A protein surface that mixes exposed aromatic and aliphatic side chains with charged ones poses a double problem: a partner must cover the nonpolar groups without stranding the polar ones away from water. Such a site on a Panacea domain-containing protein from Neisseria was the target of a 91-residue helical minibinder. All structures and binding effects described here were computed, not measured.

Target sequence: MPSSIYTLADTILDIQSTALSNLQLQKLTYFCYGIALAKEMKLLNVENPFEAWPLGPVNRDLYFSLRQFQDGSIPRDYIHHLSYVYNHNTYTTEERDVIAETLKKIGHLSAFKLVDLSHLPDSPWDITFKNGAGNGDIIPDHLIRNYFSS

Starting binder: MEMTPEELAELKRRMAELSRELRRKALEALDRGEVEAESAGDLADWLYLLLYGPEDAENSPSYRRAAAFFELTEEDLELIRRYRAYIRSRR

Co-folded model of the target and the binder:
């Protein structure tokens, strides 16, 4: 069922065995969201959860919750706590399988590679960011759905 | 601290240019072997800290090292400060 960004982040951290940087986590939430959305599976309980920032798509709530840790490791227990407080539900087996399949393909990629993937020509980020004119703008869900469906 | 539409458009454009330049510098440094493969994640963390860090990030030794590595000018730092303020104001 659609959940908070913290439930998605917690699920990614639970499945991914390697440590993730903040930039990797932001990109992986975006890719998991988009791939699921193309399969008609809404992982997040808000509309248009991502914005076009200079280093790729960003969820604002996740950013503001984690920025206090600056360049430090992602505090897994803190993310898990937030997921419980804001949404005590977990993903179904089907939802978790889509997340796991996504992570199998791209979870090992560096932050730079994930940013490059989010920046591909005609990607939802590229269309929204417009070489800077759209910096900070909402990435419409329909762009995300259409992109990952093709 | 209000920005005109023209000032905002310029801020957005300049941040896009700066972010591209910093990514280019990071990738070139990796390619030249100035940073070990084990440290590739550190450069990504430095970019995150420089562009997206909180208001007090500039006080940390990590920020100063990252800014020196990327040769950020005072003009660059002021641009980043204005961008962070803009992003925060849209909350």
């Amino acid at each position: 069922m659609p959940s908070s960004i913290y439930t998605l982040a917690d699920t990614i951290l639970d499945i991914q065995s390697t440590a993730l940087s903040n930039l990797q986590l932001q990109k992986l939430t975006y890719f998991c969201y988009g791939i699921a959305l193309a399969k008609e599976m809404k992982l997040l309980n808000v509309e248009n959860p991502f914005e076009a920032w200079p280093l790729g798509p960003v969820n604002r709530d996740l950013y503001f919750s984690l920025r206090q840790f600056q360049d430090g490791s992602i505090p897994r227990d803190y993310i898990h706590h937030l997921s419980y407080v804001y949404n005590h539900n977990t993903y179904t087996t089907e939802e978790r399988d889509v997340i796991a399949e996504t992570l199998k393909k791209i979870g090992h990629l560096s932050a730079f590679k994930l940013v490059d993937l989010s920046h591909l020509p005609d990607s939802p980020w590229d269309i929204t960011f417009k070489n800077g004119a759209g910096n900070g703008d909402i990435i419409p869900d329909h762009l995300i759905r259409n992109y990952f469906s093709s | 601290m209000e920005m005109t539409p023209e000032e905002l458009a310029e801020l957005k454009r300049r941040m896009a240019e700066l972010s591209r330049e910093l990514r280019r510098k990071a990738l070139e440094a990796l390619d030249r072997g100035e940073v070990e493969a084990e440290s590739a994640g550190d450069l990504a963390d430095w970019l995150y800290l420089l562009l997206y860090g909180p208001e007090d990030a500039e006080n940390s030794p990590s920020y100063r090292r990252a800014a020196a590595f990327f040769e950020l000018t005072e003009e660059d730092l002021e641009l980043i400060r204005r961008y962070r303020a803009y992003i925060r104001s849209r909350r």

In the starting model, binder helices 1 and 2 covered the target's L55 and F112. Binder Y52, on helix 2, lay against target W53, P54, L55 and Y63, while helix 5 ran past target R60 and R67. Each candidate was made from, and compared with, the best design so far, called the incumbent.

The first candidate carried R23M/L47A/E55D/I87M, and the predicted verdict was a greatly impaired binder. Shortening L47 nearly abolished its contact with target L55, and D55 did not keep the glutamate's salt bridge to target R67. M23 spread onto target F112 and V115, while M87 stayed on target W53 but lost a backbone hydrogen bond to R60. The losses probably outweighed the new packing, although no one substitution could be blamed.

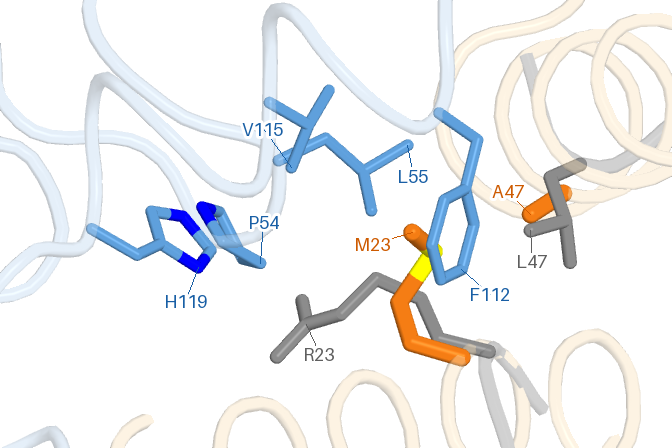
R23M and L47A near target L55, F112 and V115, with old side chains in gray, new ones in orange and target residues in blue. In every panel, a dashed line is a polar contact in that particular model; the description keeps to bonds found in a majority of the models.

It seemed from the model that A44Q left affinity for the target far lower. The alanine, on helix 2, had rested against target F112, and with glutamine the binder could not be placed reliably. The likely reason was that a long polar side chain did not fit where the helix approached so closely.

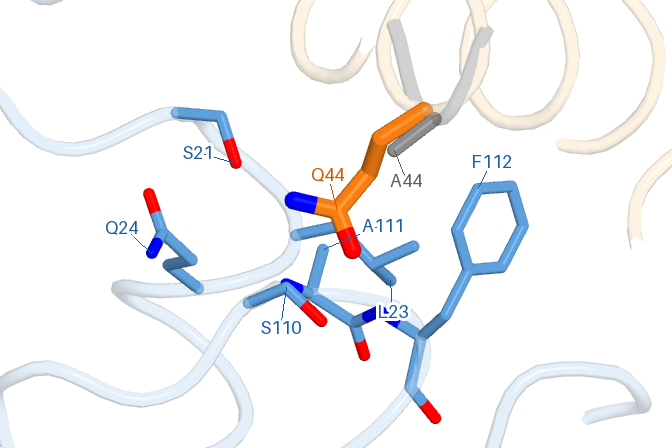
A44Q, laid onto the incumbent's pose, near target L23, A111 and F112.

Introducing M15A raised predicted binding, and this candidate became the incumbent. Methionine and alanine alike only grazed target N135 from helix 1, so the local contacts did not explain the gain. Elsewhere, binder K12 added a backbone hydrogen bond to N135, and binder I87 reached target Y63.

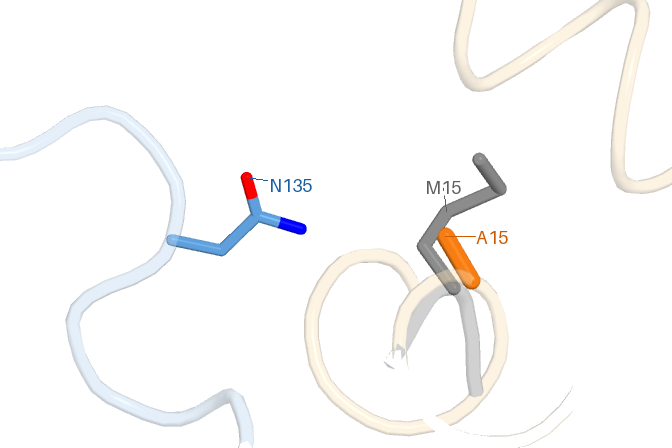
M15A beside target N135.

When A15L/L43F/L49F/D56V was introduced into the incumbent, computed binding declined sharply. L15 reached target P54, F43 remained on target F112, and position 56 still only brushed target Q70. F49, however, lost most of the leucine's packing against Q70. Added bulk may have disturbed the fit, but the effects of the four substitutions could not be separated.

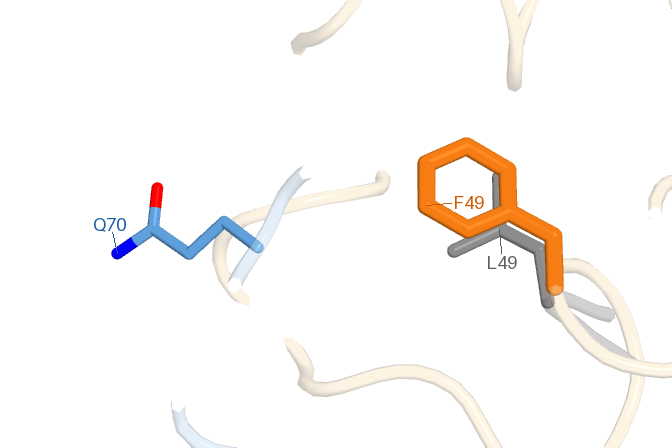
L49F beside target Q70.

Edited by L27R, the binder was expected to bind more strongly. The leucine on helix 1 had simply lain against target F112. Arginine preserved that contact and added a salt bridge to target D116, apparently because its hydrocarbon stem and charged tip suited an aromatic ring with an acid beside it. Nearby, binder R23 shifted from F112 toward target L55 and H119. The substitution was carried forward.

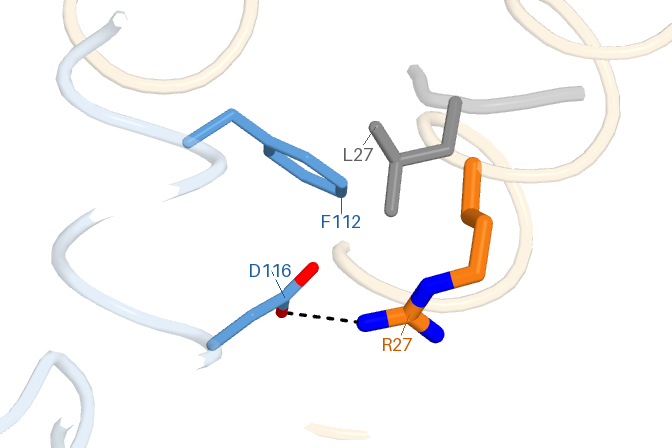
L27R with target F112 and D116.

For R27L/D45N/D56F/I87V, the computed verdict was a much poorer binder. Restoring leucine removed the salt bridge to target D116. The hydrogen bonds from binder D45 to target S21 and from binder D56 to target Q70 gave way to packing on target G72 and Q68, respectively, and the shorter V87 lost target Y63. The loss of paired polar groups was a plausible cause, though only position 27 had been tested alone.

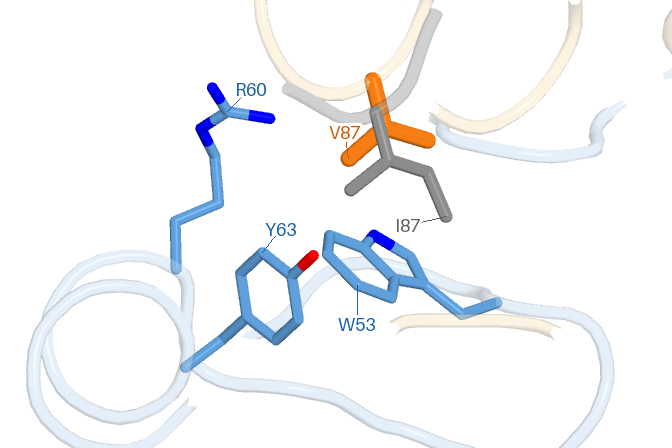
I87V among target W53, R60 and Y63.

K12T/S19I/W46H/D56H appeared to leave predicted affinity far lower, and no dependable arrangement of the complex emerged. Binder K12 had packed against and hydrogen-bonded to target N135, and binder D56 had bonded to target Q70, whereas S19 and W46 had scarcely met the target. Either the loss of those polar contacts or a disturbance of the binder's own fold could have been responsible.

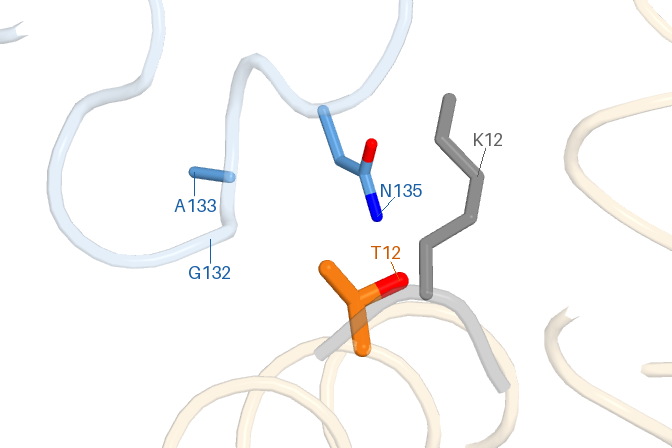
K12T near target G132, A133 and N135.

Introducing A16G/D42K/A44G/R88D raised modelled binding, and all four substitutions passed into the incumbent. K42 donated a hydrogen bond to the backbone of target D71, where aspartate had found no lasting partner. D88 formed a salt bridge with target R67, replacing an arginine that had sat near that like charge. The glycines drew back, G16 from target F129 and G44 from target A111 and F112, while binder R23 and L47 gained contact with F112. The new polar pairs offered a reasonable explanation, but the credit belonged to the set.

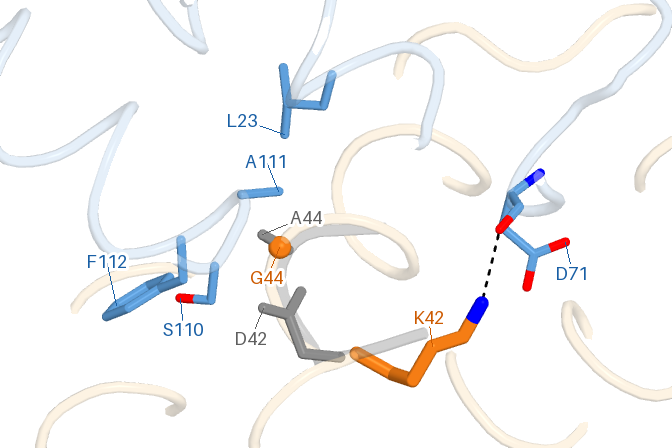
A44G and D42K near target L23, D71, A111 and F112.

When A57V was introduced, predicted binding held steady, and the incumbent stayed. Both side chains merely skimmed target Q70 from helix 3, so the extra methyl groups presumably buried little surface.

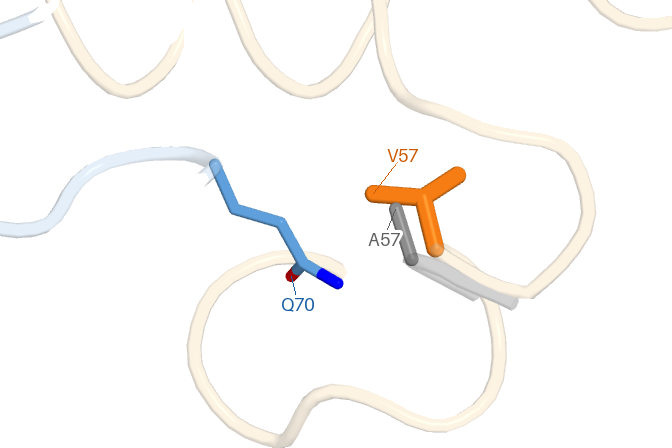
A57V beside target Q70.

With L47M, the binder was expected to bind about as strongly, and leucine was retained. Methionine spanned target L55 and F112 just as leucine had. Given the near loss of contact with alanine, this suggested that the position needed nonpolar reach more than an exact shape.

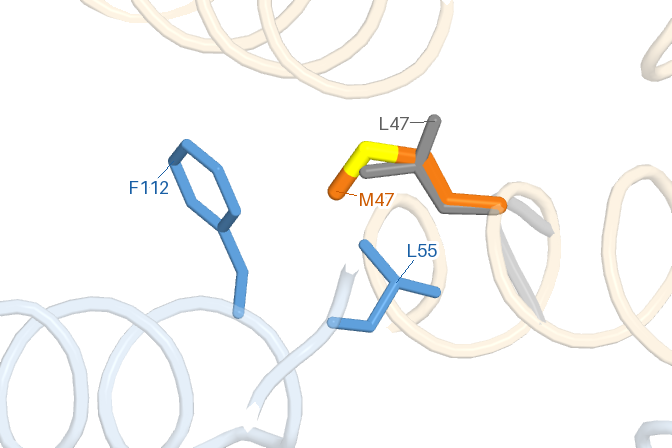
L47M against target L55 and F112.

For the Y52D candidate, the predicted verdict was an impaired binder. Aspartate kept the backbone hydrogen bond to target Y63 but surrendered the ring's packing on target W53, P54, L55 and Y63, along with the hydrogen bond to the L55 backbone. A short carboxylate, costly to remove from water, was probably a poor match for this nonpolar pocket.

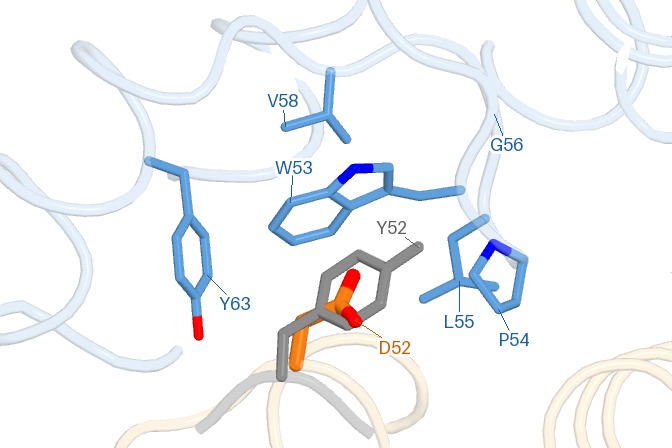
Y52D among target W53, P54, L55 and Y63.

Y52M seemed to leave computed affinity about where it was. Methionine also lacked the hydrogen bond to target L55, yet it still packed against target W53, L55 and Y63. The contrast with aspartate implied that nonpolar filling mattered more here than the hydroxyl or aromaticity. Tyrosine remained in the incumbent.

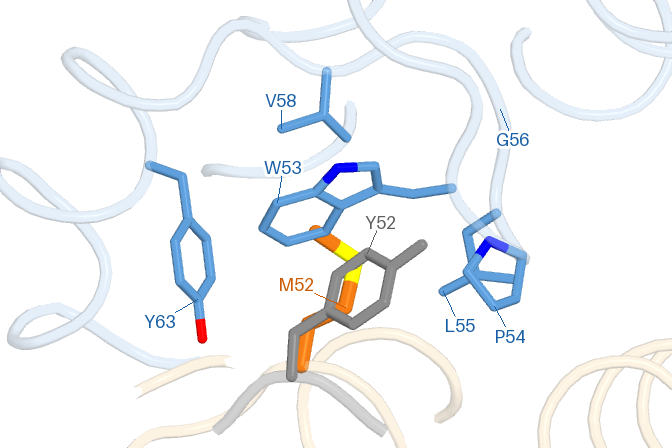
Y52M among target W53, P54, L55 and Y63.

Introducing E55P left predicted binding intact, and the substitution was not adopted. Although binder E55 had originally paired with target R67, it had no persistent contact in the incumbent, where binder D88 engaged that arginine. Proline, which only grazed R67, therefore probably displaced nothing useful.

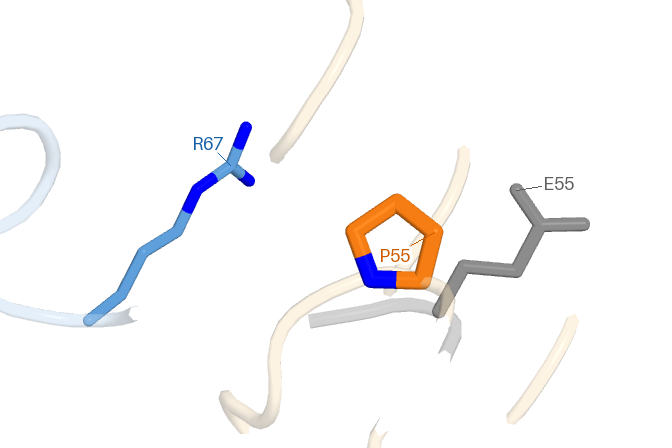
E55P beside target R67.

When I87L was introduced, modelled binding held steady, and isoleucine was kept. Leucine still lay against target W53 but no longer against Y63 or F64, which suggested that those additional contacts from helix 5 contributed little.

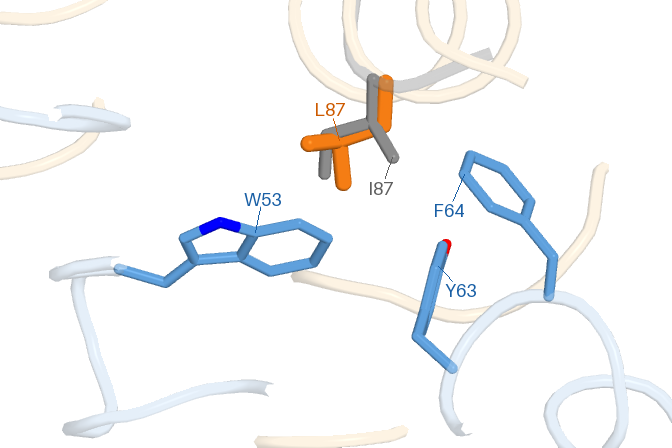
I87L near target W53, Y63 and F64.

Edited by R27H/Y52W/Y83F/R91F, the binder was expected to bind far less strongly. W52 extended its packing to target L23 and V58, and F91 lay on target R60 and F64 without the former like charge near R67. However, H27 exchanged the salt bridge with target D116 for a hydrogen bond, F83 lost the hydrogen bond to target N135, and binder Y48 and I87 came away from target Y63. The indole may have crowded its neighbours, or the polar losses may have dominated.

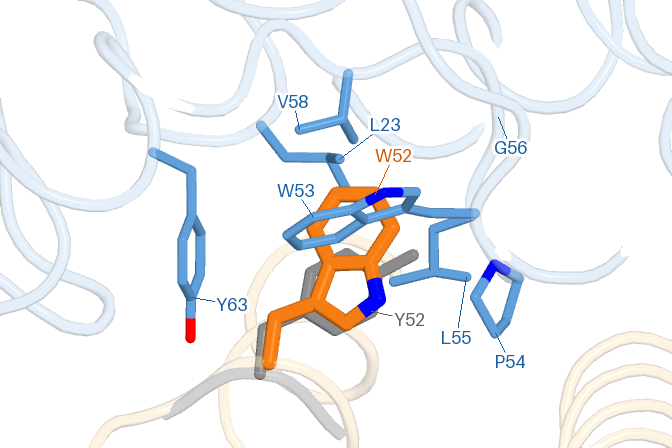
Y52W among target L23, W53, L55, V58 and Y63.

For L49V, the computed verdict was an equivalent binder, and the incumbent stood. Valine preserved the leucine's packing against target Q70 and D71, so a smaller aliphatic group apparently sufficed beside this polar loop.

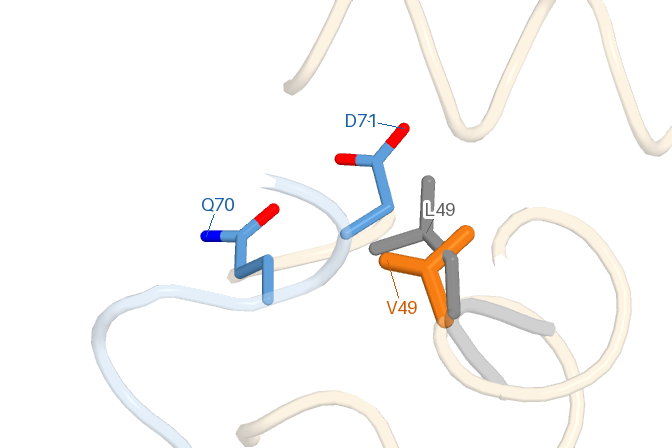
L49V against target Q70 and D71.

The best design overall was thus the eighth candidate, which differed from the start by M15A/A16G/L27R/D42K/A44G/R88D. It was predicted to bind far better than the starting binder, through a confidently modelled interface.

Final binder: MEMTPEELAELKRRAGELSRELRRKAREALDRGEVEAESAGKLGDWLYLLLYGPEDAENSPSYRRAAAFFELTEEDLELIRRYRAYIDSRR

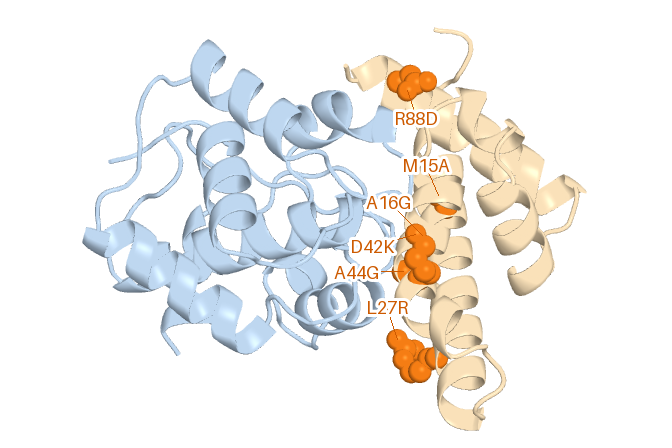
The final complex, with the target in pale blue, the binder in pale orange and the side chains that differ from the start as orange spheres.

The predictions favored a nonpolar centre with matched polar groups around it. Binder R23, A26, R27, L30, L47 and L51 covered the target's L55 and F112 patch, Y48 lay on target N22, L23 and Y63, and Y52 and I87 met target W53 and Y63. On the binder, leucine or methionine served at 47, tyrosine or methionine at 52, leucine or valine at 49, and isoleucine or leucine at 87. Small residues were preferred at 15 and 44. At the rim, the best-supported choice was arginine at 27, facing target D116. Binder K12 and Y83 bonded to target N135, K42 to target D71, D45 to target S21, and D88 to target R67, although none of these was tested singly. The predictions argued against glutamine at 44 and aspartate at 52 and, less certainly, against shortening residue 47 or trading paired polar groups for more hydrophobic bulk.